User: What surface does this nanobody cover on its target, a plasmid stabilization system protein from Methanoregulaceae?

Target: MYQIRLSRRAEKDLAAIPREHRIHIEQRLEEFAAHPEARHDVVKVRDSPKVAPRYRMRIGEYRATFFIFRDILLIEIITIGKKKNFDY

Starting nanobody: QWQLVESGGGLVQAGGSLRLSCTASGFTIDDFPVGWYRQTAGNEREWVALITDRGVTMYADSVKGRFTISRDNAKNTVYLQMNSLKPEDTAVYYCTAIDFIDDDTDIFYWGQGTPVTVSS

The predicted pose of the binder on its target:
Amino acid sequence: MYQIRLSRRAEKDLAAIPREHRIHIEQRLEEFAAHPEARHDVVKVRDSPKVAPRYRMRIGEYRATFFIFRDILLIEIITIGKKKNFDY
Amino acid sequence: QWQLVESGGGLVQAGGSLRLSCTASGFTIDDFPVGWYRQTAGNEREWVALITDRGVTMYADSVKGRFTISRDNAKNTVYLQMNSLKPEDTAVYYCTAIDFIDDDTDIFYWGQGTPVTVSS
Repeated sequence: MYQIRLSRRAEKDLAAIPREHRIHIEQRLEEFAAHPEARHDVVKVRDSPKVAPRYRMRIGEYRATFFIFRDILLIEIITIGKKKNFDY
Repeated sequence: QWQLVESGGGLVQAGGSLRLSCTASGFTIDDFPVGWYRQTAGNEREWVALITDRGVTMYADSVKGRFTISRDNAKNTVYLQMNSLKPEDTAVYYCTAIDFIDDDTDIFYWGQGTPVTVSS
């Protein structure tokens, strides 16, 4: 069973999301952490340039990106947000 | 201005060690994952190591067990300790602070690079 940790960015992302959606997102991430072998809406993110492997899960209108550290059974959430409407 | 400055590169015999430093100025490194990359002539930059803003580390298979990435946020610096160096580790080494915006947008802030030569 993997543990979940939020990056500093992901903490801010989650805090800006309405509570009912936060609960749903957290539940889906915990389900993935408990059973990563089950079917989830998770894909590997294409690198540019190559970075350590990153993954993305779709959760309704939200997407979470994360690293998986298999040696220590850790999933670190990097970003949480809706589609590419986020401006830099 | 935001700058990353690498240092610590040089010439070393195979089997030797070097410690690279990557110091940020104009911003706080704490908030960013930091990666080390290396590049040889005619090739793309190759990922070497990553340390997250939470201090979790990941390494490319080619360096696992020989290289160690660490951060000292008080000094605004990330280190790459390179042990048991091989001639194939010869490259220009770059650090980068990475701003992961979303699943399609990343911004890489690169240093200038520090050359490492490992002689056999």

Reply: It covers a face of strands bearing the target's hydrophobic Phe67, Phe69 and Ile78 and acidic Glu76. Around them lie the target's basic Arg8, Arg9, Lys50, Arg54, Arg56 and Arg63. Numbering runs sequentially along each chain, without an antibody scheme. All structures here, and all gains, losses and ties, are computed rather than measured.

User: Does the F108Y variant show enhanced affinity over the starting design?

Reply: No, predicted affinity is comparable. Phe108 in the binder's CDR3 rests against target Pro49 and Val51, while tyrosine keeps only Pro49. The added hydroxyl brings no evident benefit, and phenylalanine stays.

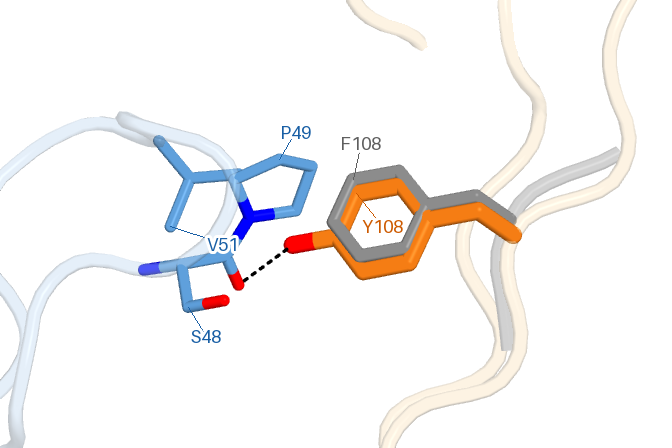
F108Y, with the old side chain gray, the new one orange and target Ser48, Pro49 and Val51 blue. Only one of the repeated predictions is pictured each time, with dashes for its possible hydrogen bonds; a bond that most other predictions lack is treated as absent in the text.

User: Hypothetically, would D103P make this binder worse at binding the target or better?

Reply: Far better, by prediction. Asp103 in CDR3 forms a salt bridge with target Arg56 and touches Arg63. Proline gives up the bridge but lies against target Arg63, Thr79, Ile80 and Gly81, and binder Asp102 gains a bridge to target Lys84. Its ring may fix the loop in a shape that fits this strand. D103P is carried forward.

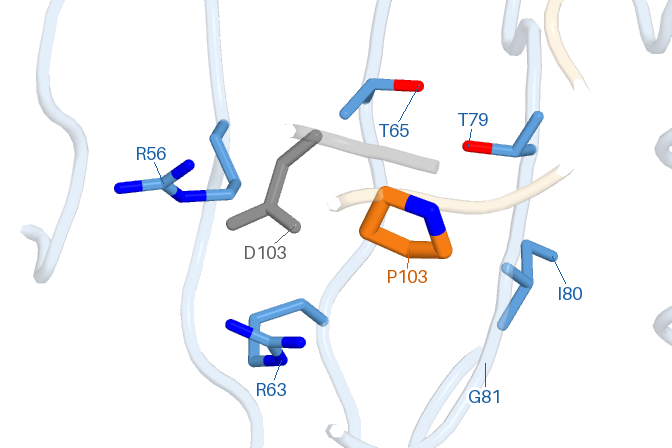
D103P beside target Arg56, Arg63, Thr79, Ile80 and Gly81.

User: Would I101E outcompete the best design so far for the target?

Reply: No, it is predicted to lose heavily. Ile101 in CDR3 hydrogen-bonds through its backbone to target Arg9. Glutamate makes a salt bridge there instead, but binder Asp102 loses its bridge and Pro103 leaves target Thr79 and Ile80. The new charge pair seems to cost the loop its fit.

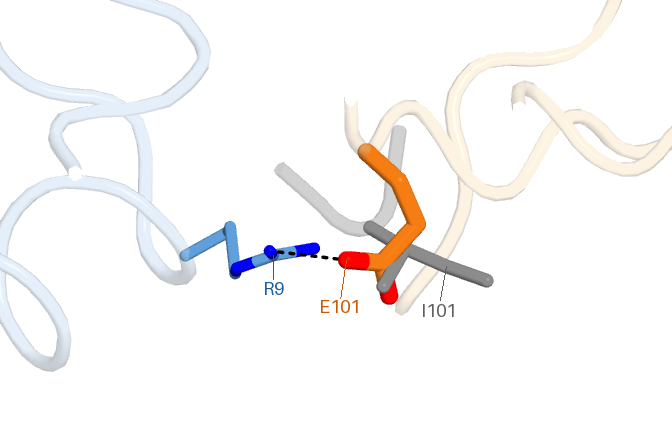
I101E beside target Arg9.

User: Does D102I weaken the interaction?

Reply: Yes, the predicted interaction weakens greatly. Isoleucine cannot replace the salt bridge from this CDR3 aspartate to target Lys84. That loss may matter, but the variant has no reliably modelled pose to confirm it.

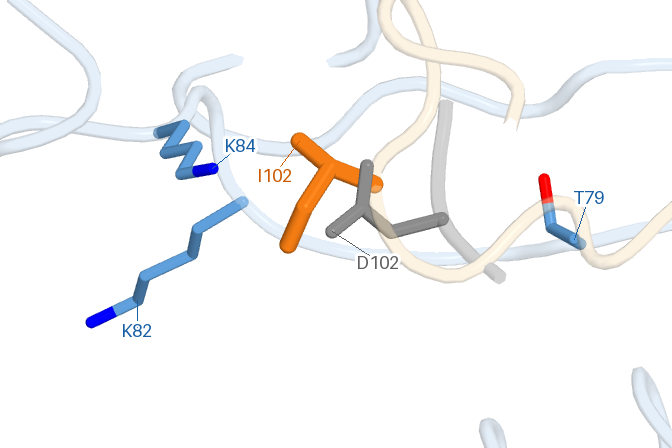
D102I near target Thr79, Lys82 and Lys84.

User: Would the binder's R54W variant bind more weakly or more strongly?

Reply: Much more weakly, the predictions say. Arg54 in CDR2 lies along target Arg5, Ser7 and Glu76 and pairs with Glu11. Tryptophan retains a hydrogen bond to the target's Leu6 backbone but loses the charge pair, and framework contacts with target Lys50 and Ala52 disappear. Bulk apparently cannot stand in for that positive charge.

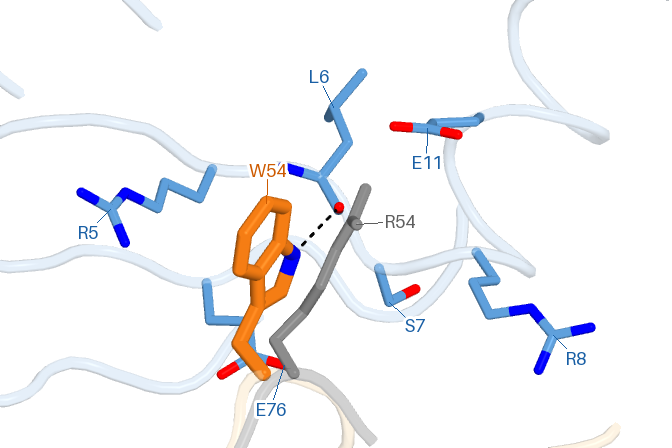
R54W among target Arg5, Leu6, Glu11 and Glu76.

User: Does D53P enhance affinity over the best design so far?

Reply: No, computed affinity is diminished. Asp53 in CDR2 hydrogen-bonds with target Arg8, whereas proline simply touches target Ser7 and Ile78. Losing those bonds probably outweighs any relief from removing a negative charge near target Glu76.

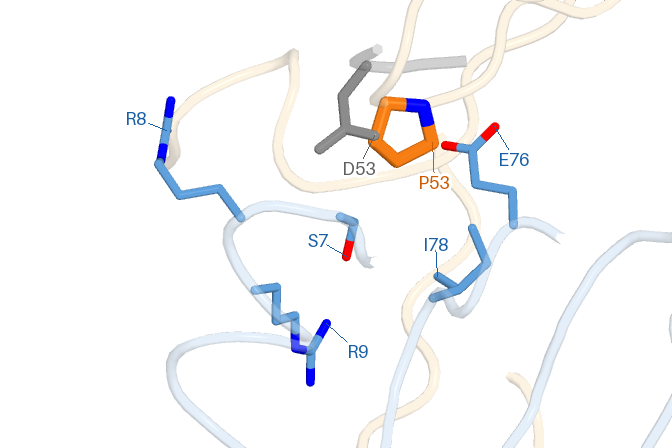
D53P near target Ser7, Arg8, Glu76 and Ile78.

User: Would L50T+D53Y make binding worse or better?

Reply: Far worse, as modelled. In CDR2, Leu50 contacts target Ala52 and Phe67, and Asp53 bonds to target Arg8. The variant cannot be placed with confidence, so its contacts are unknown, and this round cannot divide the blame between the mutations.

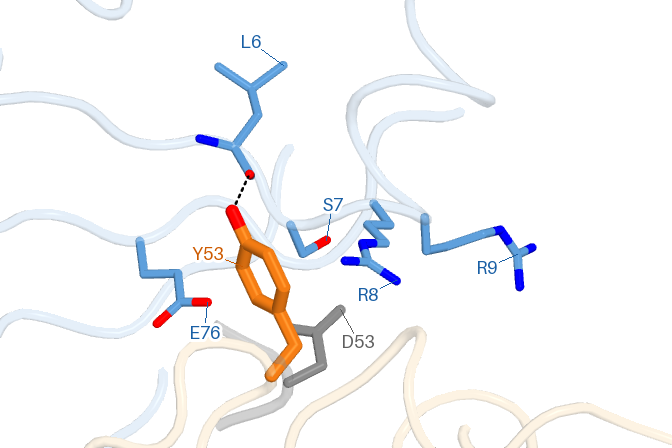
D53Y, from L50T+D53Y, near target Ser7, Arg8 and Glu76.

User: Would F100Q outcompete the best design so far?

Reply: No, it is expected to lose by a wide margin. Phe100 in CDR3 sits against target Arg54, Phe67 and Ile78. No dependable pose emerges for glutamine, but a flexible polar side chain is plausibly a poor cover for this largely hydrophobic patch.

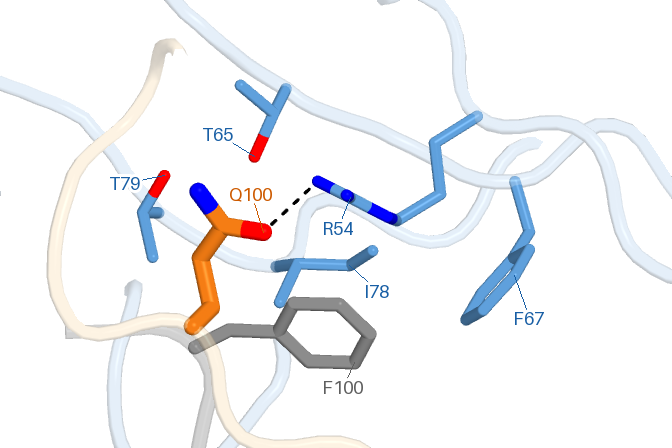
F100Q facing target Arg54, Phe67 and Ile78.

User: With Pro103 now in the binder, does F108Y weaken the interaction?

Reply: No, the predicted interaction is essentially unaffected. Tyrosine loses target Pro49 and only grazes Val51, suggesting that these contacts contribute little. The binder keeps Phe108.

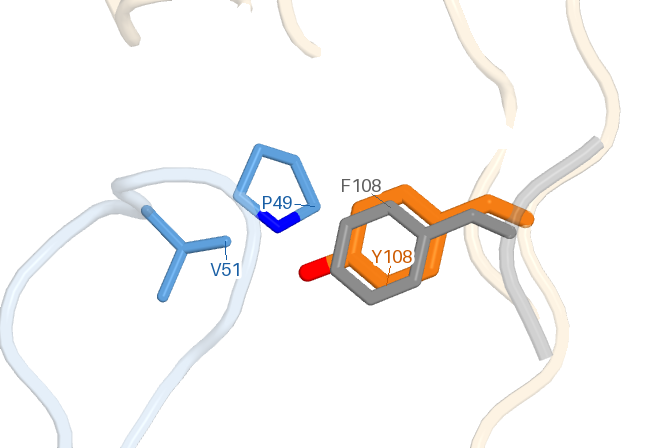
F108Y beside target Pro49 and Val51.

User: Would F100E bind more weakly than the best design so far, or more strongly?

Reply: Far more weakly, by prediction. Glutamate forms a salt bridge with target Arg54 and hydrogen bonds to Thr65 and Thr79, but lacks the ring's contact with Phe67. Binder Asp102 also loses its bridge. The new polar bonds probably fail to repay the cost of burying a charge.

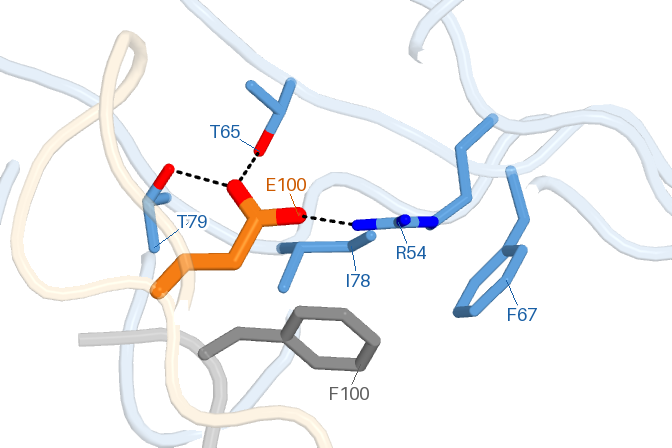
F100E among target Arg54, Thr65, Phe67, Ile78 and Thr79.

User: Does the V56N variant show enhanced affinity?

Reply: Yes, predicted affinity is enhanced. Val56 in CDR2 touches target Phe69 and Leu74. Asparagine keeps Phe69 and trades Leu74 for a hydrogen bond to target Glu76, so an amide seems to suit this border between hydrophobic and charged surface. V56N joins D103P in the best design so far.

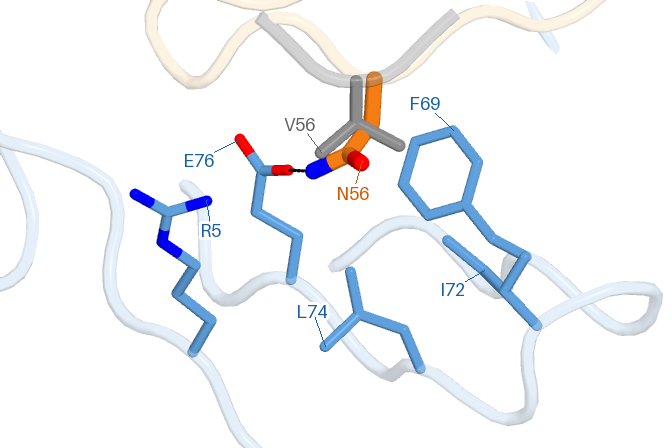
V56N beside target Phe69, Leu74 and Glu76.

User: Hypothetically, would F100E+D106K make this a worse binder or a better one?

Reply: Worse, according to the predictions. In CDR3, Glu100 again pairs with target Arg54 and forgoes Phe67. Binder Asp106 bridges to that same arginine, while lysine pairs with target Asp47 and brings positive charge near Arg54. The lost aromatic ring is a likely contributor, but the lysine's own effect is not isolated.

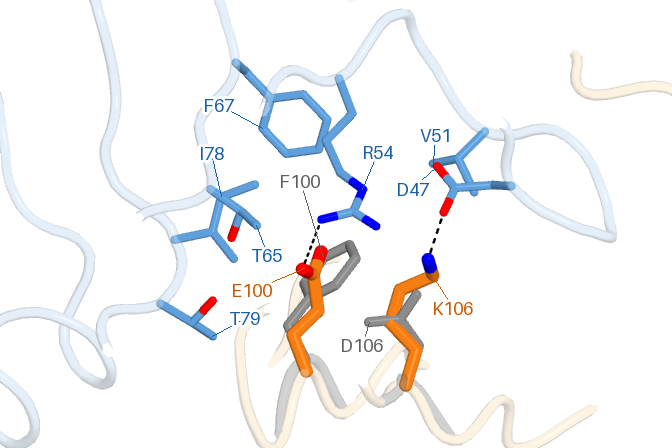
F100E+D106K near target Asp47, Arg54, Phe67 and Ile78.

User: Would F100Y+D106E outcompete the best design so far?

Reply: Yes, it is predicted to win. Tyrosine keeps the ring against target Arg54, Phe67 and Ile78. Glutamate preserves the bridge to target Arg54 and no longer sits close to the like-charged Asp47. The framework also shifts around target Lys50: binder Tyr37 lets go, Glu44 and Glu46 make contact, and Trp47 adds a backbone hydrogen bond. Neither mutation can be credited alone, and both are carried forward.

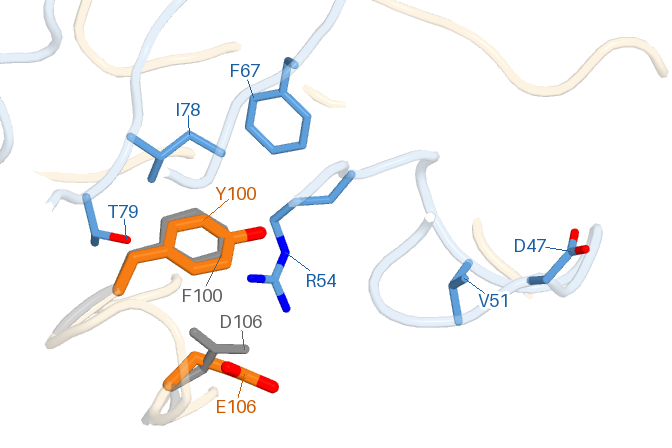
F100Y+D106E near target Asp47, Arg54, Phe67 and Ile78.

User: Does Y100W weaken the interaction?

Reply: Yes, it weakens the modelled interaction. Tryptophan keeps tyrosine's partners and adds target Val51 and a backbone bond to Arg9, but the new framework contacts with target Lys50 vanish. The larger ring may alter how the whole nanobody sits.

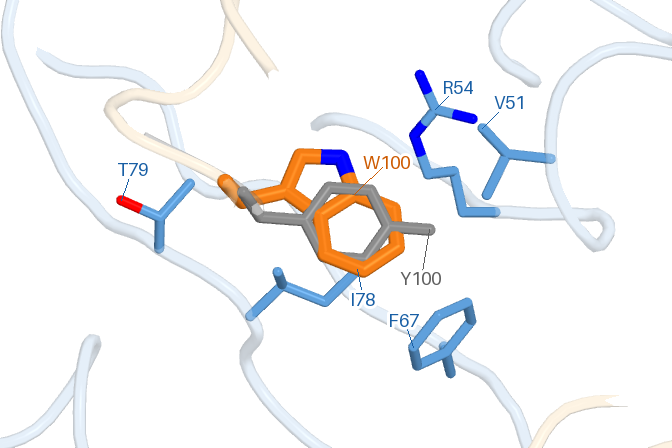
Y100W against target Val51, Arg54, Phe67 and Ile78.

User: Would D104I bind more weakly or more strongly?

Reply: More weakly, as computed. In the best design so far, Asp104 in CDR3 forms salt bridges with target Arg56 and Arg63. Isoleucine merely leans on Arg56, which suggests that this basic patch prefers a negative partner.

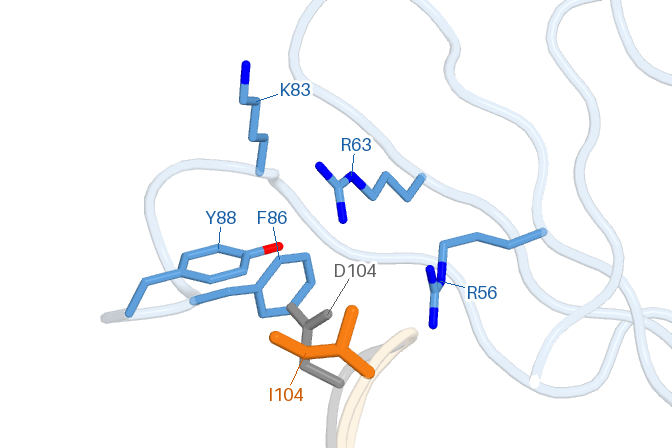
D104I beside target Arg56 and Arg63.

User: Does D53Y on its own enhance affinity?

Reply: No, predicted affinity is diminished. Binder Asp53 now has a salt bridge as well as hydrogen bonds with target Arg8, and tyrosine exchanges them for contact with Ser7. Binder Asp31 picks up a bridge to that arginine, apparently without making up the loss.

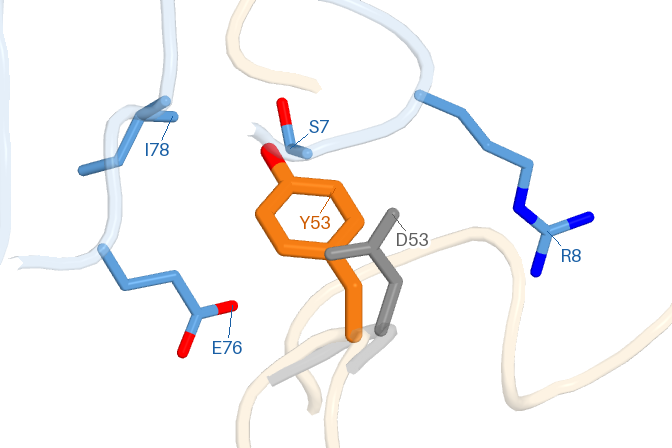
D53Y near target Ser7, Arg8 and Glu76.

User: Would N56G+Y100F make binding worse or better?

Reply: Worse, by prediction. Glycine loses the hydrogen bond to target Glu76 and only skims Arg5 and Phe69. Phenylalanine keeps tyrosine's partners, though binder Glu44 and Glu46 leave target Lys50. Losing the amide fits the earlier V56N result, but either mutation could contribute.

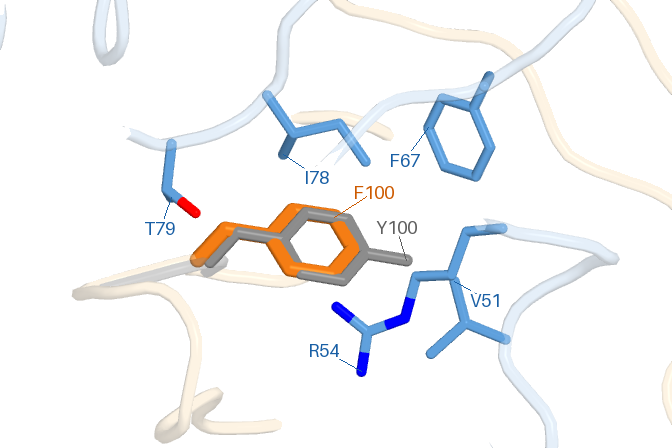
Y100F, from N56G+Y100F, against target Arg54, Phe67 and Ile78.

User: Would D31E outcompete the best design so far?

Reply: Plausibly not, as they look evenly matched in the predictions. Asp31 in CDR1 hardly reaches target Arg8, and glutamate makes no lasting contact, so little seems to be at stake. Aspartate stays.

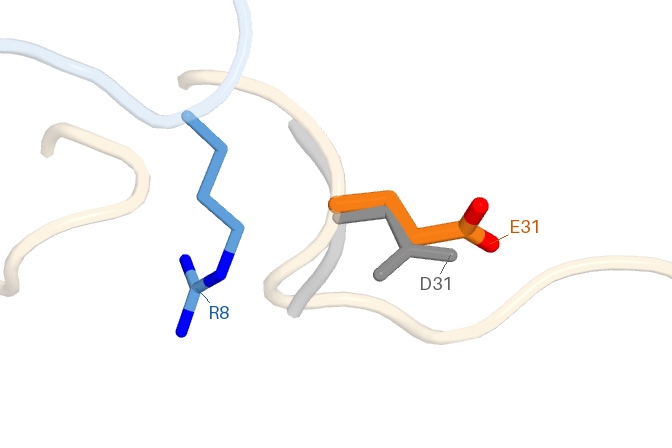
D31E near target Arg8.

User: Does the binder's L50K mutation weaken the interaction?

Reply: Yes, the computed interaction weakens sharply. Lysine touches target Phe67 as leucine does, and binder Trp47 loses its backbone bond to target Lys50. The contacts hardly explain so large a drop, though burying a charge against hydrophobic surface could.

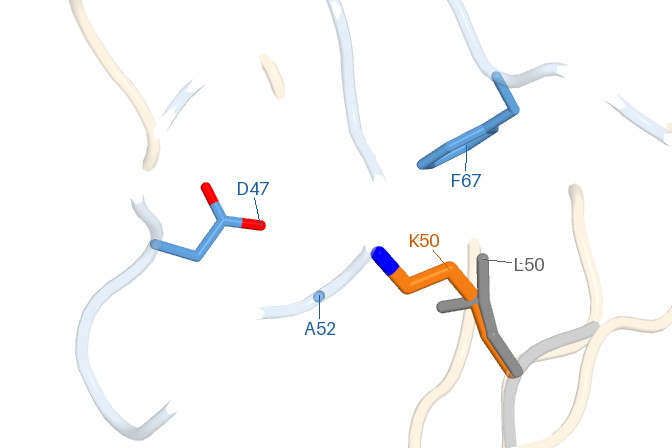
L50K near target Asp47, Ala52 and Phe67.

User: Which design is best overall?

Reply: The one carrying V56N+F100Y+D103P+D106E. It is predicted to bind far better than the start, with a confidently modelled interface.

Its sequence: QWQLVESGGGLVQAGGSLRLSCTASGFTIDDFPVGWYRQTAGNEREWVALITDRGNTMYADSVKGRFTISRDNAKNTVYLQMNSLKPEDTAVYYCTAIDYIDPDTEIFYWGQGTPVTVSS

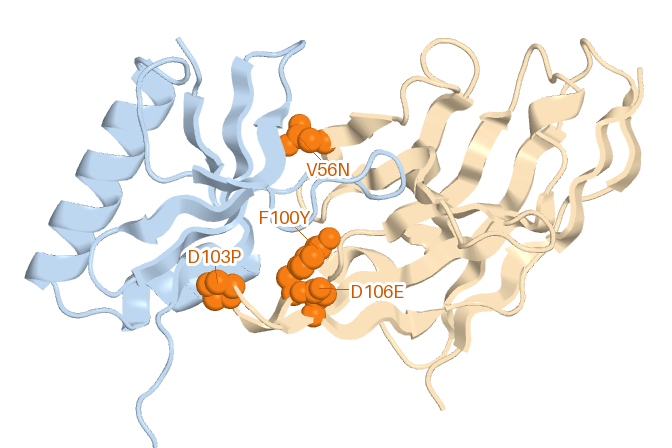
The whole final complex, with the target pale blue, the binder pale orange and the side chains that differ from the start as orange spheres.

User: What does this target want from a binder?

Reply: The predictions favor uncharged cover for target Phe67 and Ile78: leucine at binder position 50 and an aromatic ring at 100, best as tyrosine alongside Glu106. They also favor binder Pro103 against the target strand from Thr79 to Gly81, and binder Asn56 bonding to target Glu76.

Around that center, they favor matched charges. Binder Asp53 meets target Arg8, binder Asp104 meets target Arg56 and Arg63, and binder Glu106 meets target Arg54, while the binder's own Arg54 reaches target Glu11. Binder Ile101 and Asp102 also look worth keeping, whereas positions 31 and 108 tolerate the conservative mutations tried.

They disfavor lysine at binder position 50, glutamate, glutamine or the bulkier tryptophan at 100, and hydrophobic replacements for the charged anchors. A new salt bridge, as with glutamate at 100 or 101, appears to be a poor trade when it displaces good packing.